# Fitting a nanobody to a HicA-like toxin

The surface this nanobody covers spans helices, strands and loops, mixing small nonpolar side chains and aromatic rings with charged residues, many of them glutamates. It belongs to the HicA-like toxin of a bacterial HicAB toxin-antitoxin system.

Target: MSKIEKLLLKLRRKPAPTDFTWDDLITLTRRAGFNESCTGGSHYMFQHESGYLFRASKTHPSGLLKMYQIRGAIEALKAVGFIPEGSDDEN

Starting binder: DVQLVESGGGLVQAGGSLRLSCAASGFTFSRYAMYWGRQAPGKGREWVSGIRADGSNIAYASSVKGRFTISRDNAKNTLYLQMNNLKPEDTALYYCAKIAYDDYKRTAYWGQGTQVTVSS

In silico complex, binder last:
Amino acid sequence: MSKIEKLLLKLRRKPAPTDFTWDDLITLTRRAGFNESCTGGSHYMFQHESGYLFRASKTHPSGLLKMYQIRGAIEALKAVGFIPEGSDDEN
Amino acid sequence: DVQLVESGGGLVQAGGSLRLSCAASGFTFSRYAMYWGRQAPGKGREWVSGIRADGSNIAYASSVKGRFTISRDNAKNTLYLQMNNLKPEDTALYYCAKIAYDDYKRTAYWGQGTQVTVSS
């Protein structure tokens, strides 16, 4: 299983992971075609090549994603097609 | 094979309107996000708008917000772009596109495009 597949399984785990890191997010979003940039302090803008925008703040000191950030990341990856839309977890 | 065929372009005066269509085949249209892009003479490609599989929009370029509306008809495998209040700077070859992530590797598919020319 590839690193990307492992990260996607972790991101979409139920219940949501408590140890999903900022570096994990960067790995997935870069692979999906996002470029991240700091917009001030710990705030980042992730811009997809198609124009989709996704914002997240890096938590200090842990660097771990909060649940709402995990949900936002999943939504962003679905919106740009990296994660297929229209499939429920019931499949 | 993925095929994307654009139509509806033409010559229009500034302030006018056009509706572009993109007929899609060779894939399950209703499962994929779709995009419009454009390329003006001597310039790079610019993404214009995107729409999710369920018909909700993804984004509009700032230069077209409030003037262009993306839509889709999944029963007809067709993507649309309604362009209102057209400006000379909207002159470009307009193409629809599909972005796929086969084995998490990005591949873009696009059509041959339809020409839109806006006269002042």
């Amino acid at each position: 299983m590839s690193k990307i597949e492992k990260l996607l399984l972790k991101l979409r785990r139920k219940p949501a992971p408590t140890d999903f890191t900022w570096d994990d997010l960067i790995t997935l979003t870069r692979r999906a075609g996002f470029n991240e940039s700091c917009t001030g302090g710990s705030h980042y803008m992730f811009q997809h090549e198609s124009g989709y925008l996704f914002r997240a703040s890096k938590t200090h000191p842990s660097g771990l994603l909060k649940m709402y950030q995990i949900r936002g990341a999943i939504e962003a990856l679905k919106a740009v097609g990296f994660i297929p839309e229209g499939s429920d977890d019931e499949n | 094979d993925v095929q994307l065929v654009e139509s509806g372009g033409g010559l229009v005066q500034a302030g006018g309107s056009l509706r572009l269509s993109c007929a899609a085949s060779g894939f399950t249209f209703s499962r994929y996000a779709m995009y419009w892009g454009r390329q003006a003479p001597g310039k790079g490609r610019e993404w214009v708008s995107g729409i999710r599989a369920d018909g909700s929009n993804i984004a509009y370029a700032s230069s077209v917000k409030g003037r262009f509306t993306i839509s889709r008809d999944n029963a007809k495998n067709t993507l649309y772009l309604q362009m209102n209040n057209l400006k000379p700077e909207d002159t470009a070859l307009y193409y629809c596109a599909k972005i796929a992530y086969d084995d998490y590797k990005r591949t873009a598919y696009w059509g041959q495009g339809t020409q839109v020319t806006v006269s002042s």

Every structure and binding outcome here is computed, not measured in an assay. At each step, a script changes the current lead, the best design so far, in its binding loops (CDR1, CDR2 and CDR3). Only improvements carry forward.

## Step 1: Ala33→Arg, Ile58→Lys, Arg106→Pro

Is binding impaired by these changes?

Prediction: No, it's preserved. Arg33 gains salt bridges to target Glu85 and Asp88, while Pro106 gives up one to target Glu49 and Lys58 loses contact with target Tyr52. The binder shifts, and gains may offset losses.

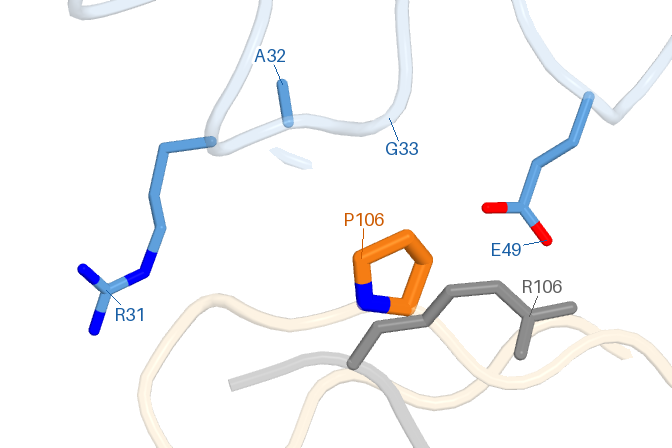
Arg106→Pro, old side chain gray and new orange, with target Arg31, Ala32, Gly33 and Glu49 in blue. Here and below, any dashes link polar atoms that lie close in one sampled model; some don't hold up in repeat predictions, and the text doesn't count them.

## Step 2: Tyr35→Arg, Tyr101→Arg, Asp103→Asn

If built, would this variant beat the current lead at binding?

Prediction: Probably not; it would fall far short. No reliable pose emerges. Tyr35 normally rests on target Ser50, and Tyr101 on target Ala32, Gly81 and Phe82, uncharged sites that may suit arginine poorly.

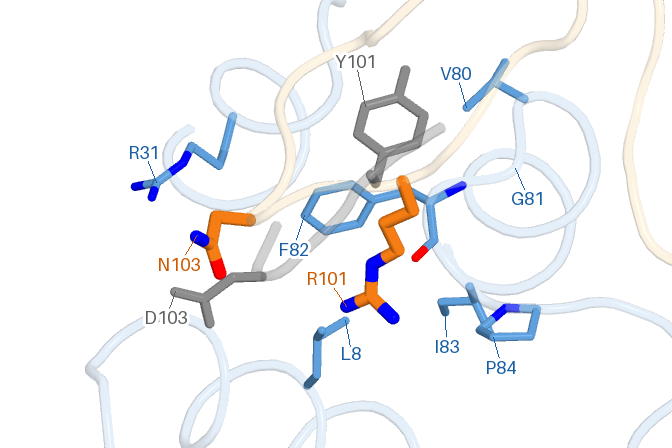
Tyr101→Arg and Asp103→Asn overlaid on the earlier pose, near target Arg31, Gly81 and Phe82.

## Step 3: Asp54→Ser, Asn57→Thr, Tyr104→Asp

Is this variant worse at binding than the current lead?

Prediction: Yes, it is worse. Removing Tyr104's ring from target Ile4, Glu5, Leu8 and Phe82 could matter, but the new pose is uncertain and no change can be singled out.

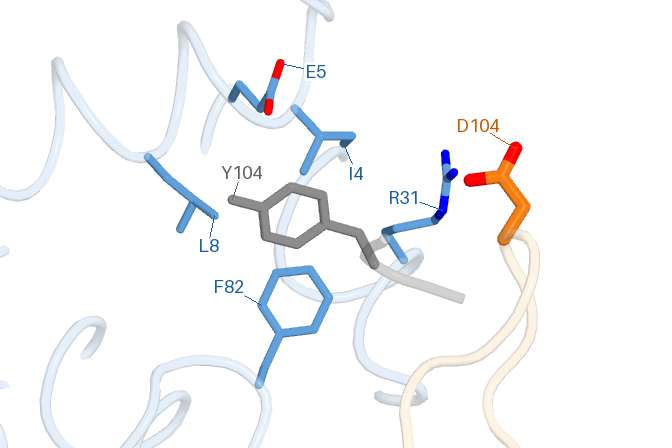
Tyr104→Asp overlaid on the earlier pose, near target Ile4, Glu5, Leu8 and Phe82.

## Step 4: Tyr35→Lys, Tyr101→Asp

Does this pair impair binding?

Prediction: Yes, severely. The binder has no dependable placement. Charges again replace both rings, probably sacrificing their packing and Tyr101's hydrogen bond to target His48.

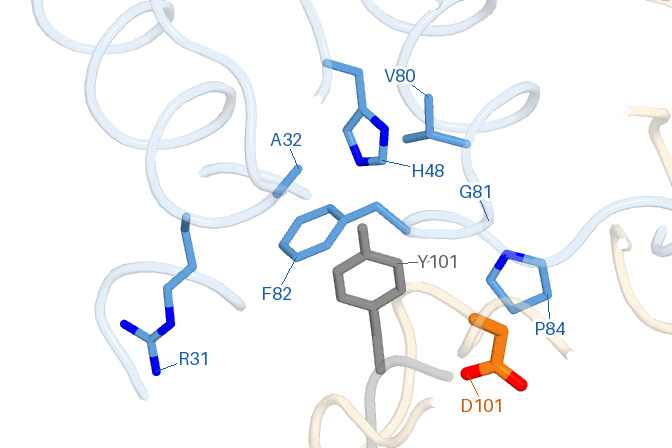
Tyr101→Asp overlaid on the earlier pose, near target Ala32, His48 and Phe82.

## Step 5: Ala33→Pro, Ala53→Gly, Tyr104→Asp

Would this combination bind better than the current lead?

Prediction: Most likely, yes. Where Ala33 only brushes target Ala79, Pro33 fits its compact ring against target Val80 and Gly81. Asp104 trades aromatic packing for a salt bridge to target Arg31, while position 53 still grazes target Glu85.

Nearby, binder Arg31 and Tyr32 settle onto target Pro84, suggesting a better seated CDR1. All three changes carry forward, their individual shares unknown.

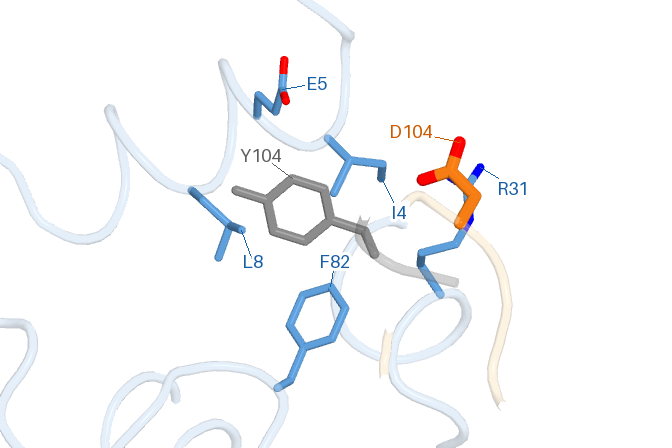
Tyr104→Asp with target Ile4, Glu5, Leu8, Arg31 and Phe82.

## Step 6: Ala108→Val

Is the Ala108→Val variant a weaker binder than the current lead?

Prediction: No, it is stronger, and valine stays. Neither side chain at this CDR3 position holds a steady target contact, so contacts don't explain the gain.

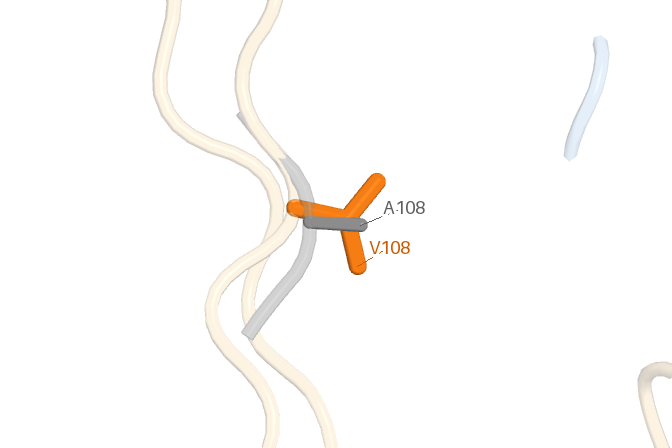
Ala108→Val, with no target residue close enough to draw.

## Step 7: Tyr32→Leu, Arg52→His, Asn57→Thr

Does binding suffer with these changes?

Prediction: Yes, badly. The pose is unresolved. Histidine, shorter and mostly neutral, probably cannot replace Arg52's salt bridges to target Glu75 and Glu85. Taking Tyr32's ring off target Pro84 may also contribute.

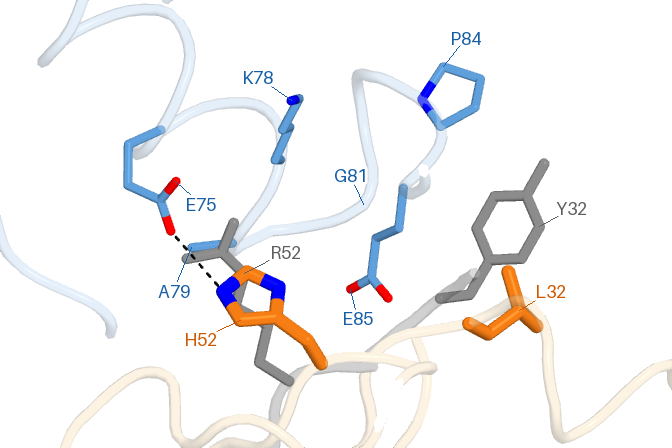
Arg52→His and Tyr32→Leu with target Glu75, Pro84 and Glu85.

## Step 8: Ile99→Glu

If made, would the Ile99→Glu variant outbind the current lead?

Prediction: Probably not; it would trail far behind. Ile99 only skims target His48 and Ser50, yet glutamate leaves no convincing pose. Burying a charge here, or disturbing CDR3's shape, may be costly.

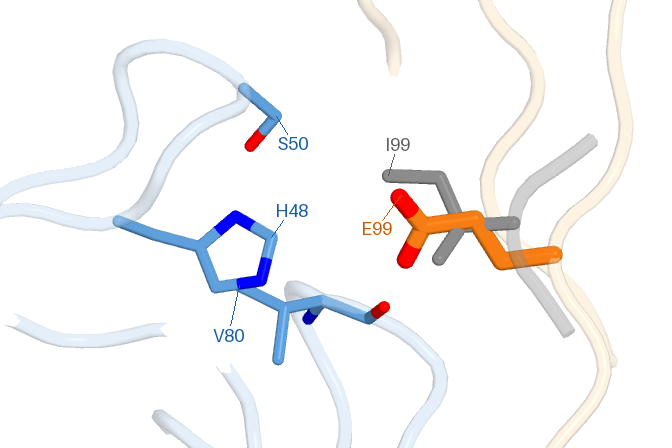
Ile99→Glu with target His48, Ser50 and Val80.

## Step 9: Arg52→Lys, Tyr101→Phe, Arg106→Tyr

Does this variant bind less well than the current lead?

Prediction: Yes, far less well. Its placement is uncertain, but lost polar contacts are a plausible cause. Phe101 lacks the hydroxyl for hydrogen bonding to target His48 and Val80, Tyr106 cannot form a salt bridge with target Glu49, and Lys52 has less reach than arginine.

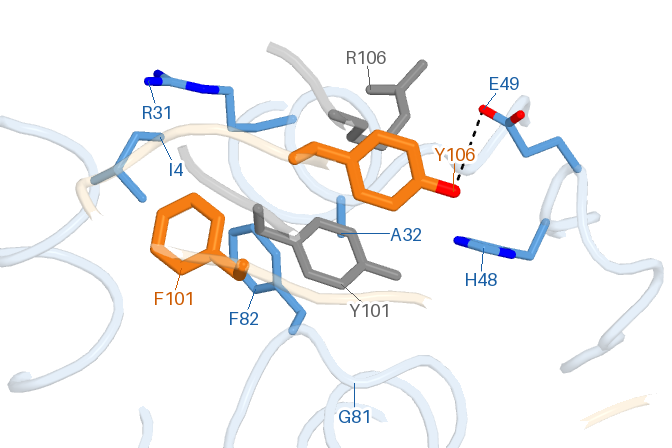
Arg106→Tyr and Tyr101→Phe with target His48, Glu49 and Phe82.

## Step 10: Arg31→Lys, Tyr101→His

Is binding weakened by this pair?

Prediction: Yes, greatly. No trustworthy pose appears. Histidine may underfill Tyr101's place against target Ala32 and Phe82, though replacing binder Arg31, which lies along target Pro84 and Glu85, could also hurt.

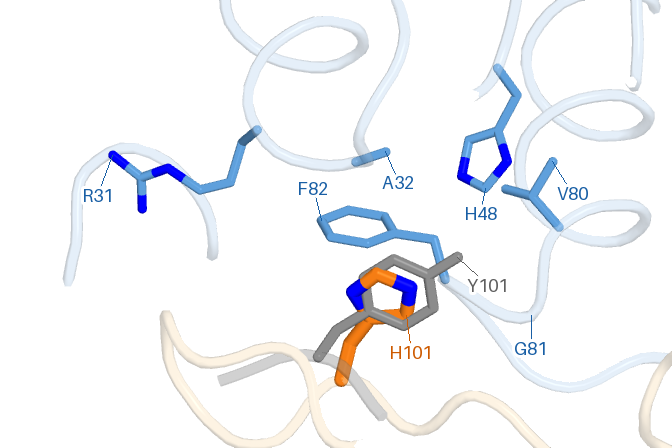
Tyr101→His with target Ala32, His48, Val80 and Phe82.

## Step 11: Asn57→Thr

Would Asn57→Thr alone beat the current lead at binding?

Prediction: Probably not; they'd be even. Position 57 lets go of target Tyr52 and binder Ile58 takes over, perhaps compensating. This points to the other changes as the trouble in step 7.

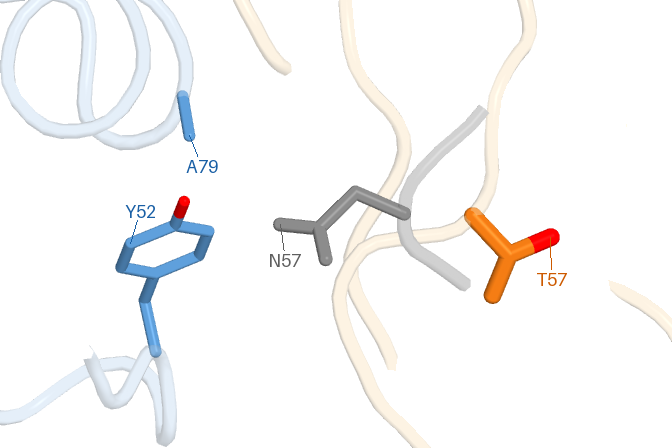
Asn57→Thr with target Tyr52 and Ala79.

## Step 12: Met34→Val, Asp54→Ser

Is this variant a poorer binder than the current lead?

Prediction: No, it is better, and both changes are kept. Asp54 sits near the negative charge of target Glu85, so neutral serine plausibly relieves repulsion. Position 34 has no steady target contact before or after, but could act indirectly.

Step 3's changes have now each appeared without a predicted penalty, suggesting that context matters.

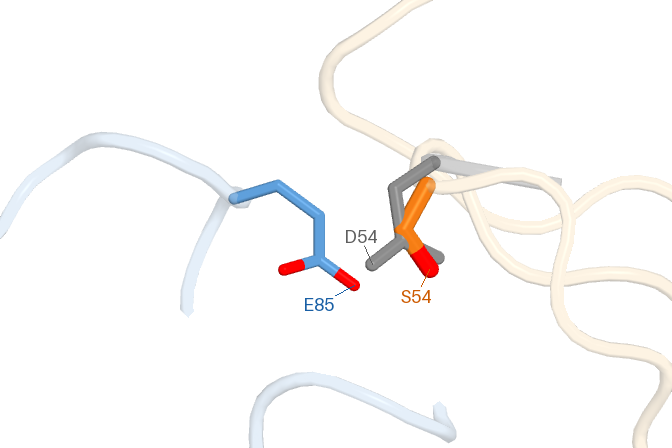
Asp54→Ser with target Glu85.

## Step 13: Ser30→Arg, Tyr35→Glu, Asp104→Arg

Is binding impaired by this trio?

Prediction: Yes, heavily. Arg104 reaches target Ile4 and Phe82 but forfeits the salt bridge to target Arg31. Glu35 keeps little of tyrosine's contact with target Ser50, and position 30 stays peripheral. Either loss could explain the drop.

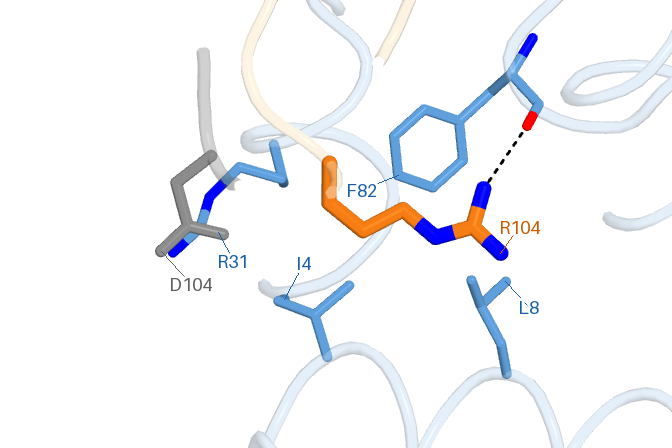
Asp104→Arg, with the old binder overlaid on the new pose, near target Ile4, Arg31 and Phe82.

## Step 14: Tyr32→Phe

If built, would the Tyr32→Phe variant bind more tightly than the current lead?

Prediction: Probably not; they'd be about level. Phenylalanine keeps the contact with target Pro84 and adds target Gly81, so the hydroxyl seems dispensable. Tyrosine stays.

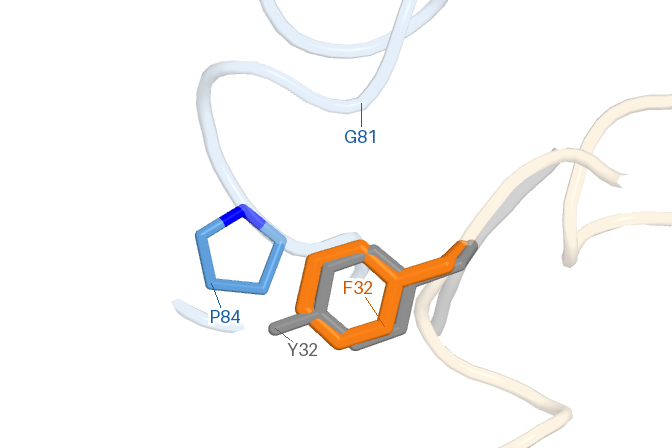
Tyr32→Phe with target Gly81 and Pro84.

## Step 15: Asp102→Ser

Is the Asp102→Ser variant worse at binding than the current lead?

Prediction: No, it is equivalent. Aspartate makes no lasting contact and serine merely grazes target Arg31, so little seems at stake.

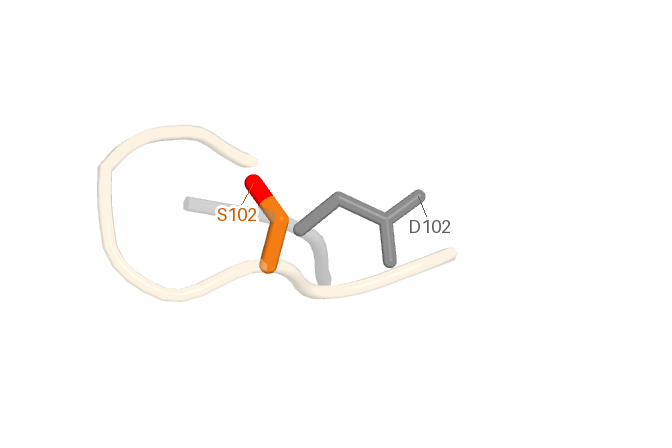
Asp102→Ser, with no target residue near enough to show.

## Step 16: Tyr35→Ser, Arg52→Lys, Ser54→Asn

Do these changes harm binding?

Prediction: Yes, substantially. Ser35 loses tyrosine's packing against target Ser50. Lys52 keeps the salt bridge to target Glu75 but not Glu85, suggesting that arginine's broad tip spans them better. Position 54 remains marginal to the interface.

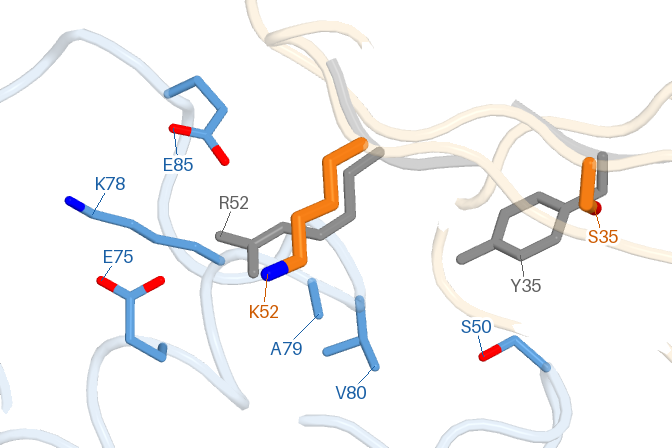
Arg52→Lys and Tyr35→Ser with target Ser50, Glu75 and Glu85.

## Step 17: Pro33→Gly, Asp104→Tyr, Arg106→Pro

Would this variant outdo the current lead at binding?

Prediction: Probably not; it would be far weaker. Gly33 loses proline's packing against target Val80 and Gly81, and CDR1 leaves target Pro84 as the binder moves. Tyr104 regains aromatic packing, apparently too little to offset this and the lost salt bridges to target Arg31 and Glu49.

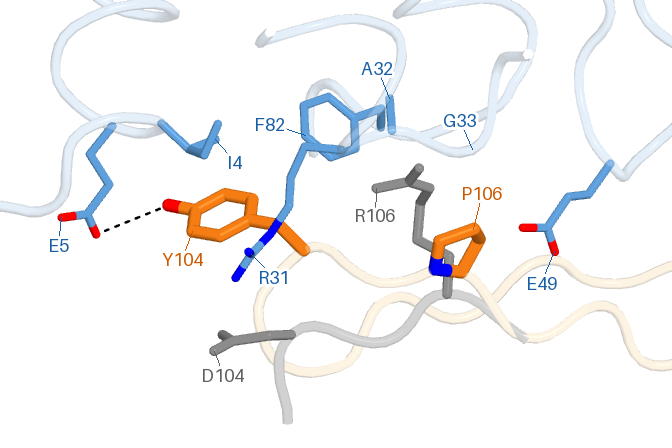
Asp104→Tyr and Arg106→Pro, with the old binder overlaid on the new pose, near target Arg31, Glu49 and Phe82.

## Step 18: Pro33→Trp

Is the Pro33→Trp variant a weaker binder than the current lead?

Prediction: Yes, much weaker. It finds no clear pose. Tryptophan's rigid bulk probably cannot fit where proline meets target Val80 and Gly81, whereas step 1's flexible arginine can reach toward acidic neighbors.

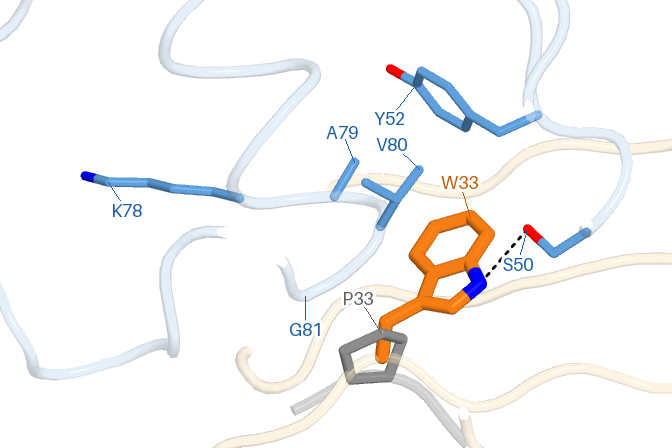
Pro33→Trp with target Ala79, Val80 and Gly81.

## The resulting design

The best design carries Ala33→Pro, Met34→Val, Ala53→Gly, Asp54→Ser, Tyr104→Asp and Ala108→Val. It is predicted to bind far better than the start, with moderate confidence in its interface.

Final binder: DVQLVESGGGLVQAGGSLRLSCAASGFTFSRYPVYWGRQAPGKGREWVSGIRGSGSNIAYASSVKGRFTISRDNAKNTLYLQMNNLKPEDTALYYCAKIAYDDDKRTVYWGQGTQVTVSS

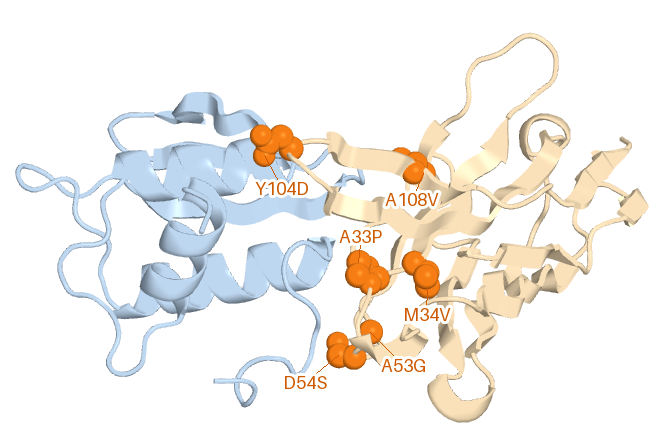
The final complex, target pale blue and binder pale orange, with side chains that differ from the start as orange spheres.

## What this target wants

The predictions favor tyrosine at binder position 101, packing against target Ala32, Val80, Gly81 and Phe82 while hydrogen bonding to target His48. Binder Tyr35 and Trp47 cover target Ser50. Around them, charges pair up: binder Arg52 with target Glu75 and Glu85, binder Asp104 with target Arg31, and binder Arg106 with target Glu49. Every variant replacing binder Tyr35, Arg52 or Tyr101 fares far worse, though none isolates those changes.

In CDR1, the models favor compact proline at 33 and an aromatic ring at 32, with binder Arg31 pairing with target Glu90. They also favor valine at binder position 108, for unclear reasons, and probably a neutral side chain at 54. They argue against tryptophan at 33, glutamate at 99, and charged replacements for the tyrosines at 35 and 101.